Designing a minibinder against a BioF2-like acetyltransferase domain

The target is a BioF2-like acetyltransferase domain-containing protein from Cytophagales.

Target sequence: MTPYVIVKQYNPQLWDIPVYAQPGFLFNEGTHLRQQEGGFHLITALNQVTRQAEARCALFTRAEQVVSPGAAPFGSVEFTKALPEAVLDGLVQTIQETAQESGLRTLRLVNYPHCYAPEQASRLADTLLAQGFRLIGADQNQFLPVGAGSFERAIDPSERRRLMKCRRAGFRFGHWECPAIDEVLSFLQTTRQQQGYRLTIQPERLTHLLATFPDQFPVFAVWDGDCLAALAVAVRVRADILYNFLPASHSDYRTYSPMVMLTDGLFAYCQHHQIRLLDLGISVDSDRQPKLSLMRFKRNLGALDSPKLVFEKAL

Starting binder sequence: SIERIFRFLRRRFRRQSRAWRQLLEIARRNYFRGPVGRFYLQIALKVYLWENGGRGARVKRLLRRFSQ

Every structure and every change in binding described here comes from prediction, not from measurement.

What happens when L23F puts an aromatic ring in the binder's second helix? The modelled interaction gets weaker. Leu23 rests against the target's Pro307, whereas Phe23 cannot be placed reliably. The larger, stiffer side chain may fit this spot poorly, and the starting design remains the baseline.

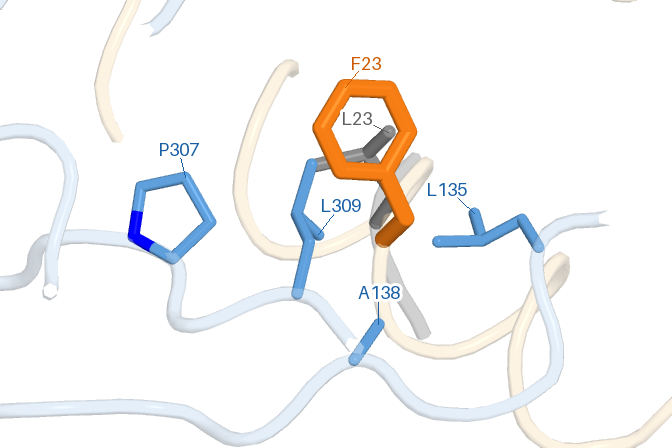
The L23F edit beside target Leu135, Pro307 and Leu309, with the old side chain in gray, the new one in orange and the target's residues in blue. Here and below, any dashes link polar atoms that lie close in one sampled model; the discussion ignores those that don't recur across predictions.

Does W50Q, which trades a large ring in the third helix for an amide, help or hurt? Computed binding goes up. Trp50 lies against the target's Leu129 and Ala130, while Gln50 hydrogen-bonds to the backbone of target Phe133 and leans on the neighbouring Arg134. Elsewhere, binder Gln22 gains contact with target Ala138. Either the new contacts or the loss of bulk could be responsible, and W50Q joins the baseline.

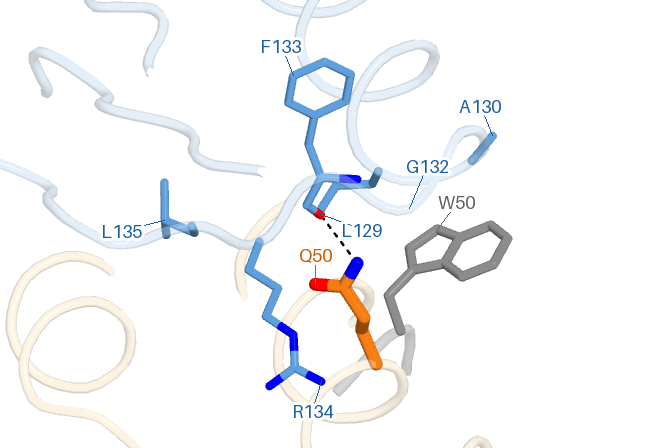
W50Q, shown with target Leu129, Ala130, Phe133 and Arg134.

How does a branched hydrophobic residue fare at the same position, with Q50I? Predicted binding is about the same. Ile50 gives up the hydrogen bond to target Phe133 and settles against Leu129 instead. That bond therefore seems dispensable, and the earlier gain may owe more to removing the bulky tryptophan. The baseline keeps Gln50.

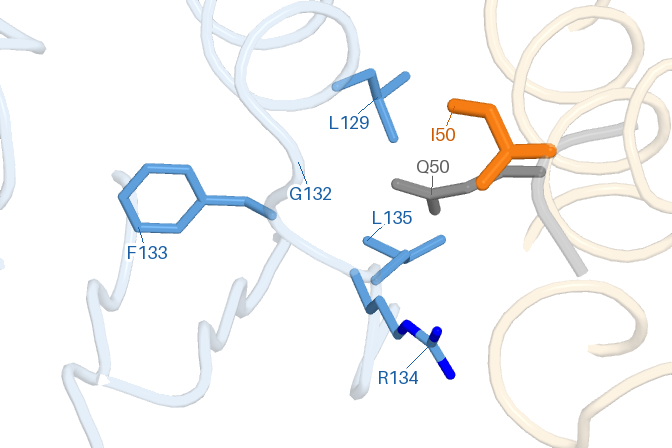
A close-up of Q50I with target Leu129, Phe133 and Arg134.

What does Y40R, in the third helix, do to the design? It is predicted to be severely damaging. Tyr40 sits against the target's His114 and Pro307, but the model finds no trustworthy placement for Arg40. A flexible, charged chain is probably a poor substitute for a flat ring beside these two cyclic side chains, and Tyr40 stays.

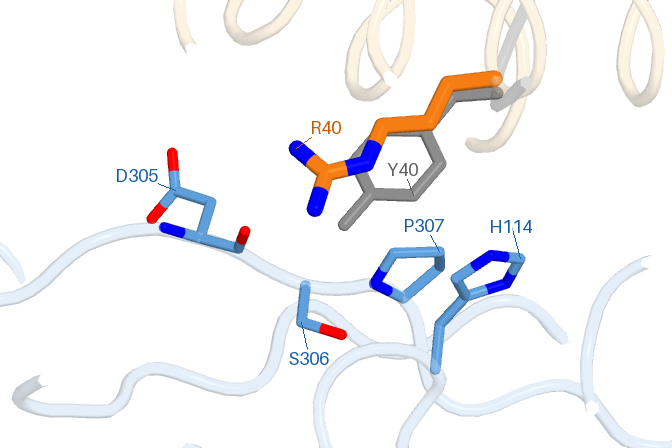
The Y40R variant laid onto the earlier design's pose, beside target His114, Asp305, Ser306 and Pro307.

What if F39D replaces the ring next door with a small acid? The modelled interaction gets much stronger. Both Phe39 and Asp39 only graze the target's His114 and Ser122, so the contacts do not explain the size of the gain. One possibility is that a charged group suits this polar edge better than a poorly buried hydrophobic ring. F39D is carried forward.

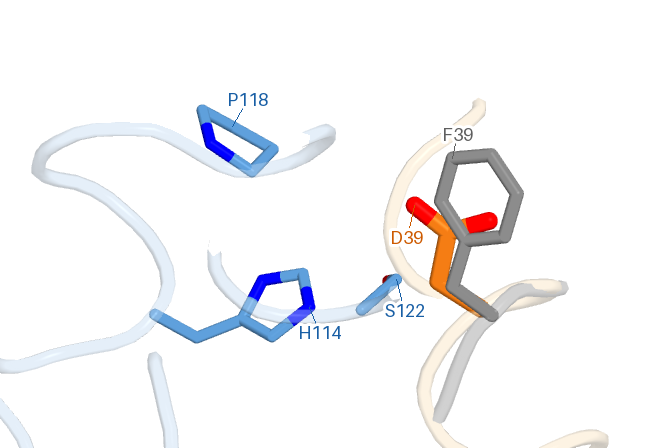
F39D alongside target His114, Pro118 and Ser122.

How does a variant combining A19E, N30R, R33Y and Q50S compare? It is far less likely to bind, by the model. In the baseline, Ala19 in the second helix nestles against the target strand at Leu135, Ile136 and Gly137, and Asn30 hydrogen-bonds to target Asp305. Arg33, in the following loop, brushes target Ala303 and Leu304, while Gln50 bonds to the target backbone at Leu129 and Phe133. None of the replacements can be positioned with confidence, so no single edit can be blamed, and all are dropped.

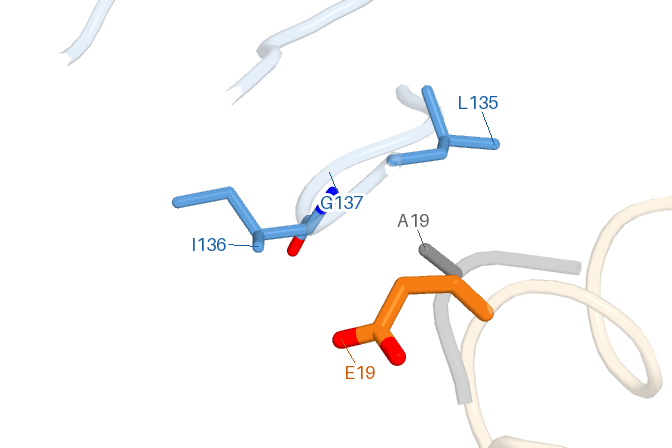
The A19E edit next to target Leu135, Ile136 and Gly137.

What comes of N30K alone, which puts a positive charge near the end of the second helix? Computed binding goes down sharply. Asn30 both touches and hydrogen-bonds to the target's Asp305, but Lys30 makes only glancing contact with that residue and Leu304. Binder Lys46 also loses its packing against target Asp126. A nearby acid does not guarantee a salt bridge, and lysine may simply be too long for this site. The baseline retains Asn30.

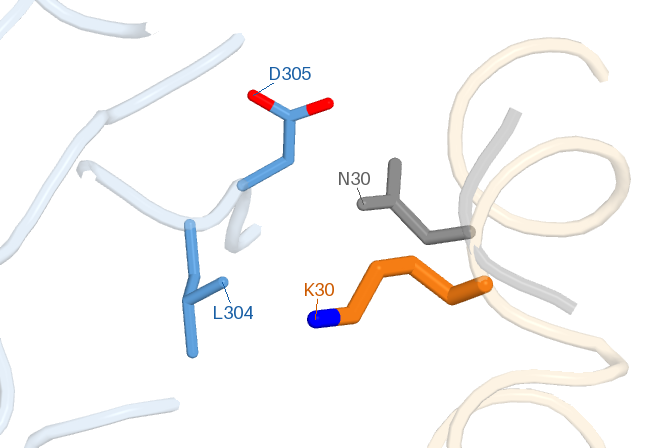
N30K, shown with target Leu304 and Asp305.

Is an aromatic residue earlier in that helix, from Q22F, better or worse than the amide? The variant is less likely to bind, by the model. Gln22 lies against the target's Ala138, which Phe22 scarcely reaches. The ring seems to add hydrophobic surface without finding anywhere to bury it, and the edit is set aside.

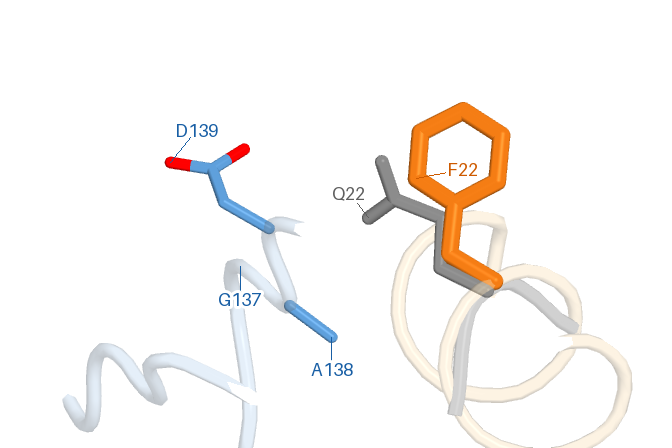
A close-up of Q22F with target Gly137, Ala138 and Asp139.

What is the effect of V36D, in the loop between the second and third helices? The edit is predicted to be advantageous. Val36 contacts the target's Pro118, and Asp36 keeps that contact while adding His114. Hydrogen bonds also appear from binder Asn30 and Arg33 to the target backbone at Asp305 and Ala303, respectively. The acid may suit the histidine and help the loop settle against the target. V36D enters the baseline.

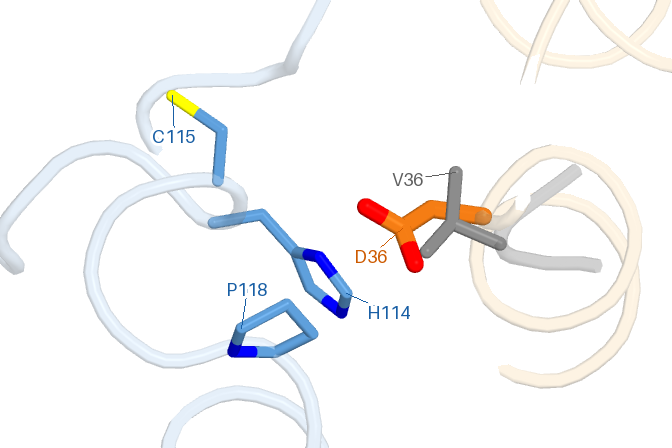
V36D beside target His114, Cys115 and Pro118.

How does the design respond to Y40H, an exchange of one aromatic ring for another? The edit is predicted to be tolerated, with little change either way. His40 still meets the target's His114 and Pro307, though it lacks the tyrosine's contact with Ser306 and its bond to the Asp305 backbone. Binder Asn30 loses a hydrogen bond to target Asp305, while binder Arg29 is no longer near the like charge of target Arg299. These changes may offset each other, or ring packing may be what matters most. The baseline keeps Tyr40.

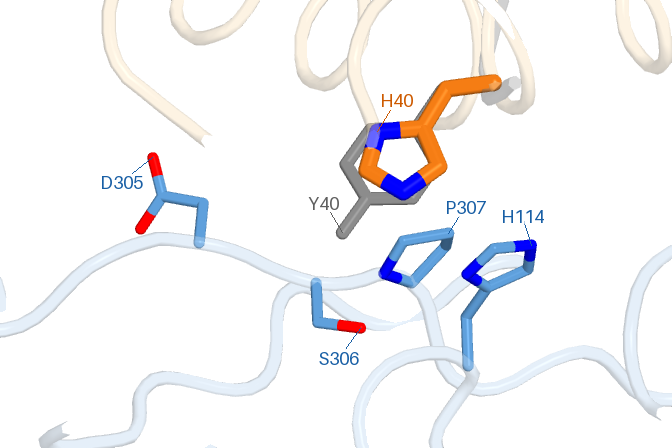
Y40H among target His114, Asp305, Ser306 and Pro307.

And Y40R, now that the binder carries Asp36 and Asp39? The modelled interaction again gets much weaker. Arg40 preserves the hydrogen bond to the target's Asp305 backbone and the contact with Pro307, but not those with His114 and Ser306. Binder Asp39 and Ile43 leave target His114 and Leu309, respectively, for Ser122, and binder Arg33 loses its bond to target Ala303. Since histidine manages without the Asp305 bond and arginine fares badly with it, a ring against His114 looks like the important feature. The edit is discarded.

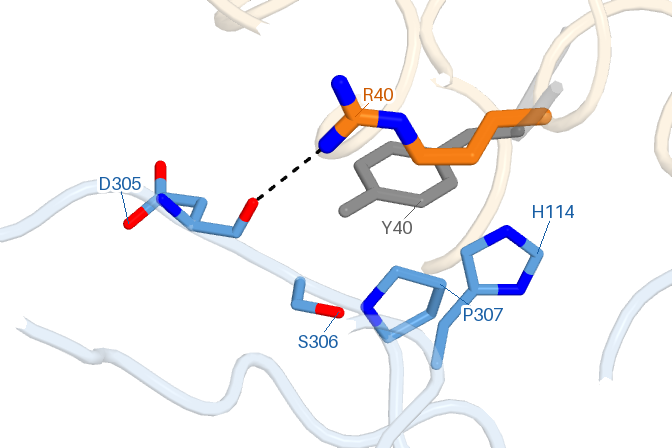
The Y40R edit with target His114, Asp305, Ser306 and Pro307.

What follows when W20A trims a tryptophan in the second helix to a methyl group? Computed binding goes up. Trp20 and Ala20 alike have only marginal contact with the target's Leu135, and binder Gln22 even loses its packing against target Ala138. The contacts offer no explanation, although the large ring appears to contribute little to the interface. The baseline takes on W20A.

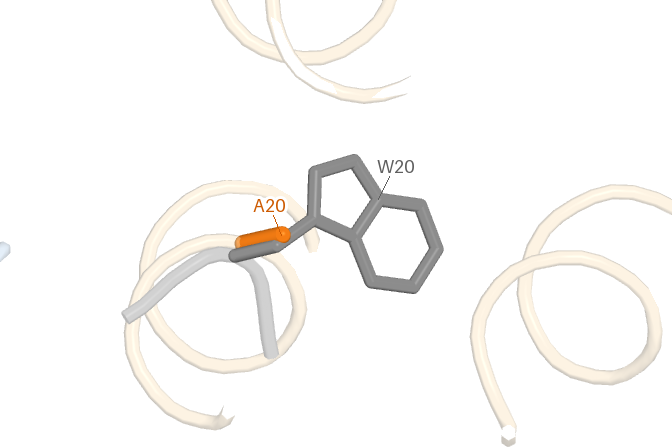
A close-up of W20A, with no target residue near enough to be drawn.

Does it matter if G34D gives a loop glycine an acidic side chain? Computed binding is essentially unchanged. Gly34 skims the target's Leu304, and Asp34 is only loosely in touch with Phe143, Leu304 and Asp305. Binder Tyr40 gains a hydrogen bond to target Ser306 without any evident benefit. The position seems peripheral, and Gly34 stays.

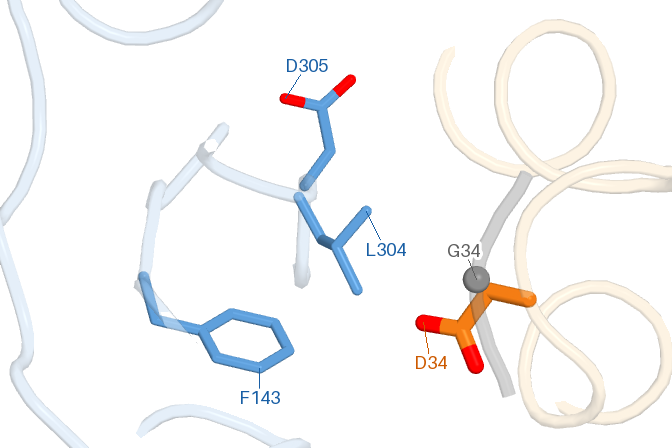
G34D alongside target Phe143, Leu304 and Asp305.

Where do A19F, L23E, R33E and P35A take the design when made together? The combination is predicted to be highly damaging, and the binder shifts on the target. Phe19 contacts the same target strand as Ala19, but Glu23 meets target Ala138 in place of the hydrophobic Leu135, Pro307 and Leu309 that Leu23 covers. Glu33 forms a salt bridge with target Arg299, giving up the contacts that Arg33 makes with target Ala303 and Leu304, and Ala35 loses the proline's faint touch on Leu304.

In the shifted arrangement, binder Asp39 reaches target Pro307, and binder Tyr40 reaches target Asp139 and Gln140. Meanwhile, binder Ile26 leaves target Pro307, and binder Asp36 leaves target His114 and Pro118. Putting a charge at position 23, over a hydrophobic patch, is a plausible cause, but the edits cannot be separated. None is kept.

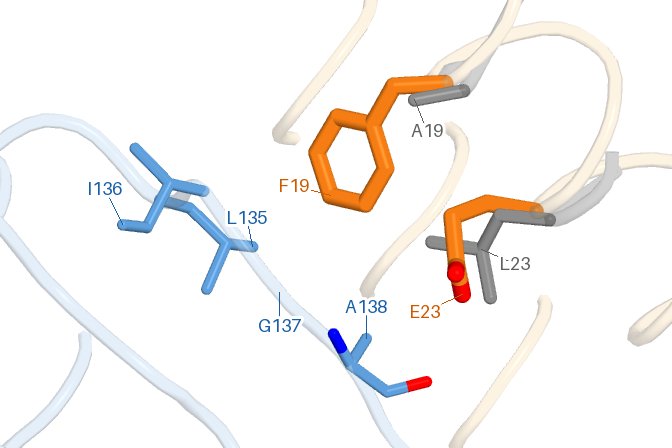
A19F and L23E beside target Leu135, Ile136, Gly137 and Ala138, with the old binder laid onto the new pose.

What about the combination of Q22R, N30A, Q42R and Q68R? This variant is more likely to bind, by the model. Arg22 rests on the target's Ala138, which Gln22 only brushes in the baseline. In the third helix, Gln42 has no lasting partner, whereas Arg42 hydrogen-bonds to target Ser122 and forms a salt bridge with Asp126. Ala30 gives up the asparagine's bond to target Asp305, and the binder's terminal residue 68 makes no stable contact in either form.

Around these edits, binder Ile26 gains target Ala138 and binder Asp39 bonds to target Ser122. Binder Arg29 loses its bond to target Gln140, and Asp36 and Asp39 stop packing against target His114. The new salt bridge is an appealing explanation, but the credit belongs to the group, and all four edits pass into the baseline.

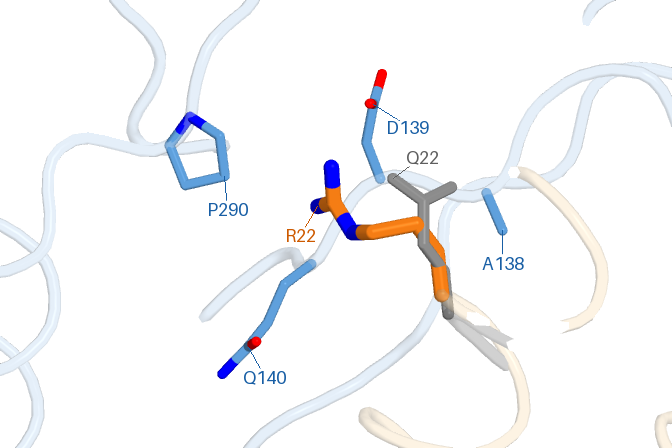
The Q22R edit with target Ala138, Asp139, Gln140 and Pro290.

What changes when R29A removes a long, charged side chain from the second helix? The modelled interaction holds about level. Arg29 now only grazes the target's Gln140, Met295 and Asp305, and Ala29 remains in light contact with Gln140 and Asp305. Binder Ile26 picks up target Asp139. The arginine appears to add little here, but removing it brings no clear gain, so the baseline stands.

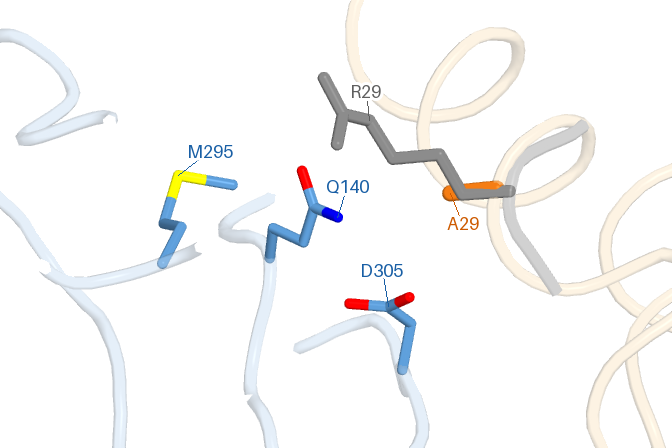
R29A next to target Gln140, Met295 and Asp305.

The best design overall is this baseline, which carries W20A, Q22R, N30A, V36D, F39D, Q42R, W50Q and Q68R. Its computed binding is far stronger than that of the starting design, and its interface is predicted with confidence.

Final binder sequence: SIERIFRFLRRRFRRQSRAARRLLEIARRAYFRGPDGRDYLRIALKVYLQENGGRGARVKRLLRRFSR

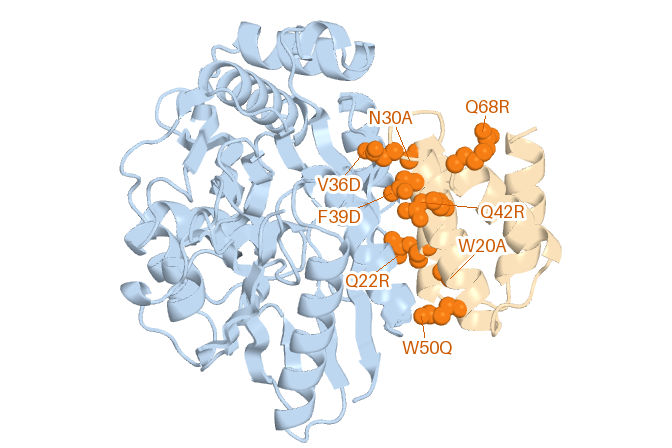
The whole final complex, with the target in pale blue, the binder in pale orange and the side chains that differ from the start as orange spheres.

Against this target, the predictions favor a hydrophobic centre with polar residues around it. On the binder's second helix, the small Ala19 lies along the target strand from Leu135 to Gly137, while the aliphatic Leu23 and Ile26 cover target Pro307 and nearby strand residues. On the third helix, Ile43 meets target Ala125 and Val47 meets target Leu129 and Leu135, though no edit probes positions 26, 43 or 47. The clearest preference is for a ring at binder position 40, either tyrosine or histidine, against target His114 and Pro307.

Around that centre, the model prefers aspartates at binder positions 36 and 39, near target His114, Pro118 and Ser122, and glutamine or isoleucine over tryptophan at 50. The best design also sets binder Arg42 and Lys46 opposite target Asp126 and bonds binder Arg33 to the backbone of target Ala303, although the separate worth of these contacts is unknown. The predictions argue against arginine at binder position 40, lysine at 30, phenylalanine at 22, 23 or 39, and tryptophan at 20. An acid at 19 or 23 also looks risky, but that evidence comes only from combined edits.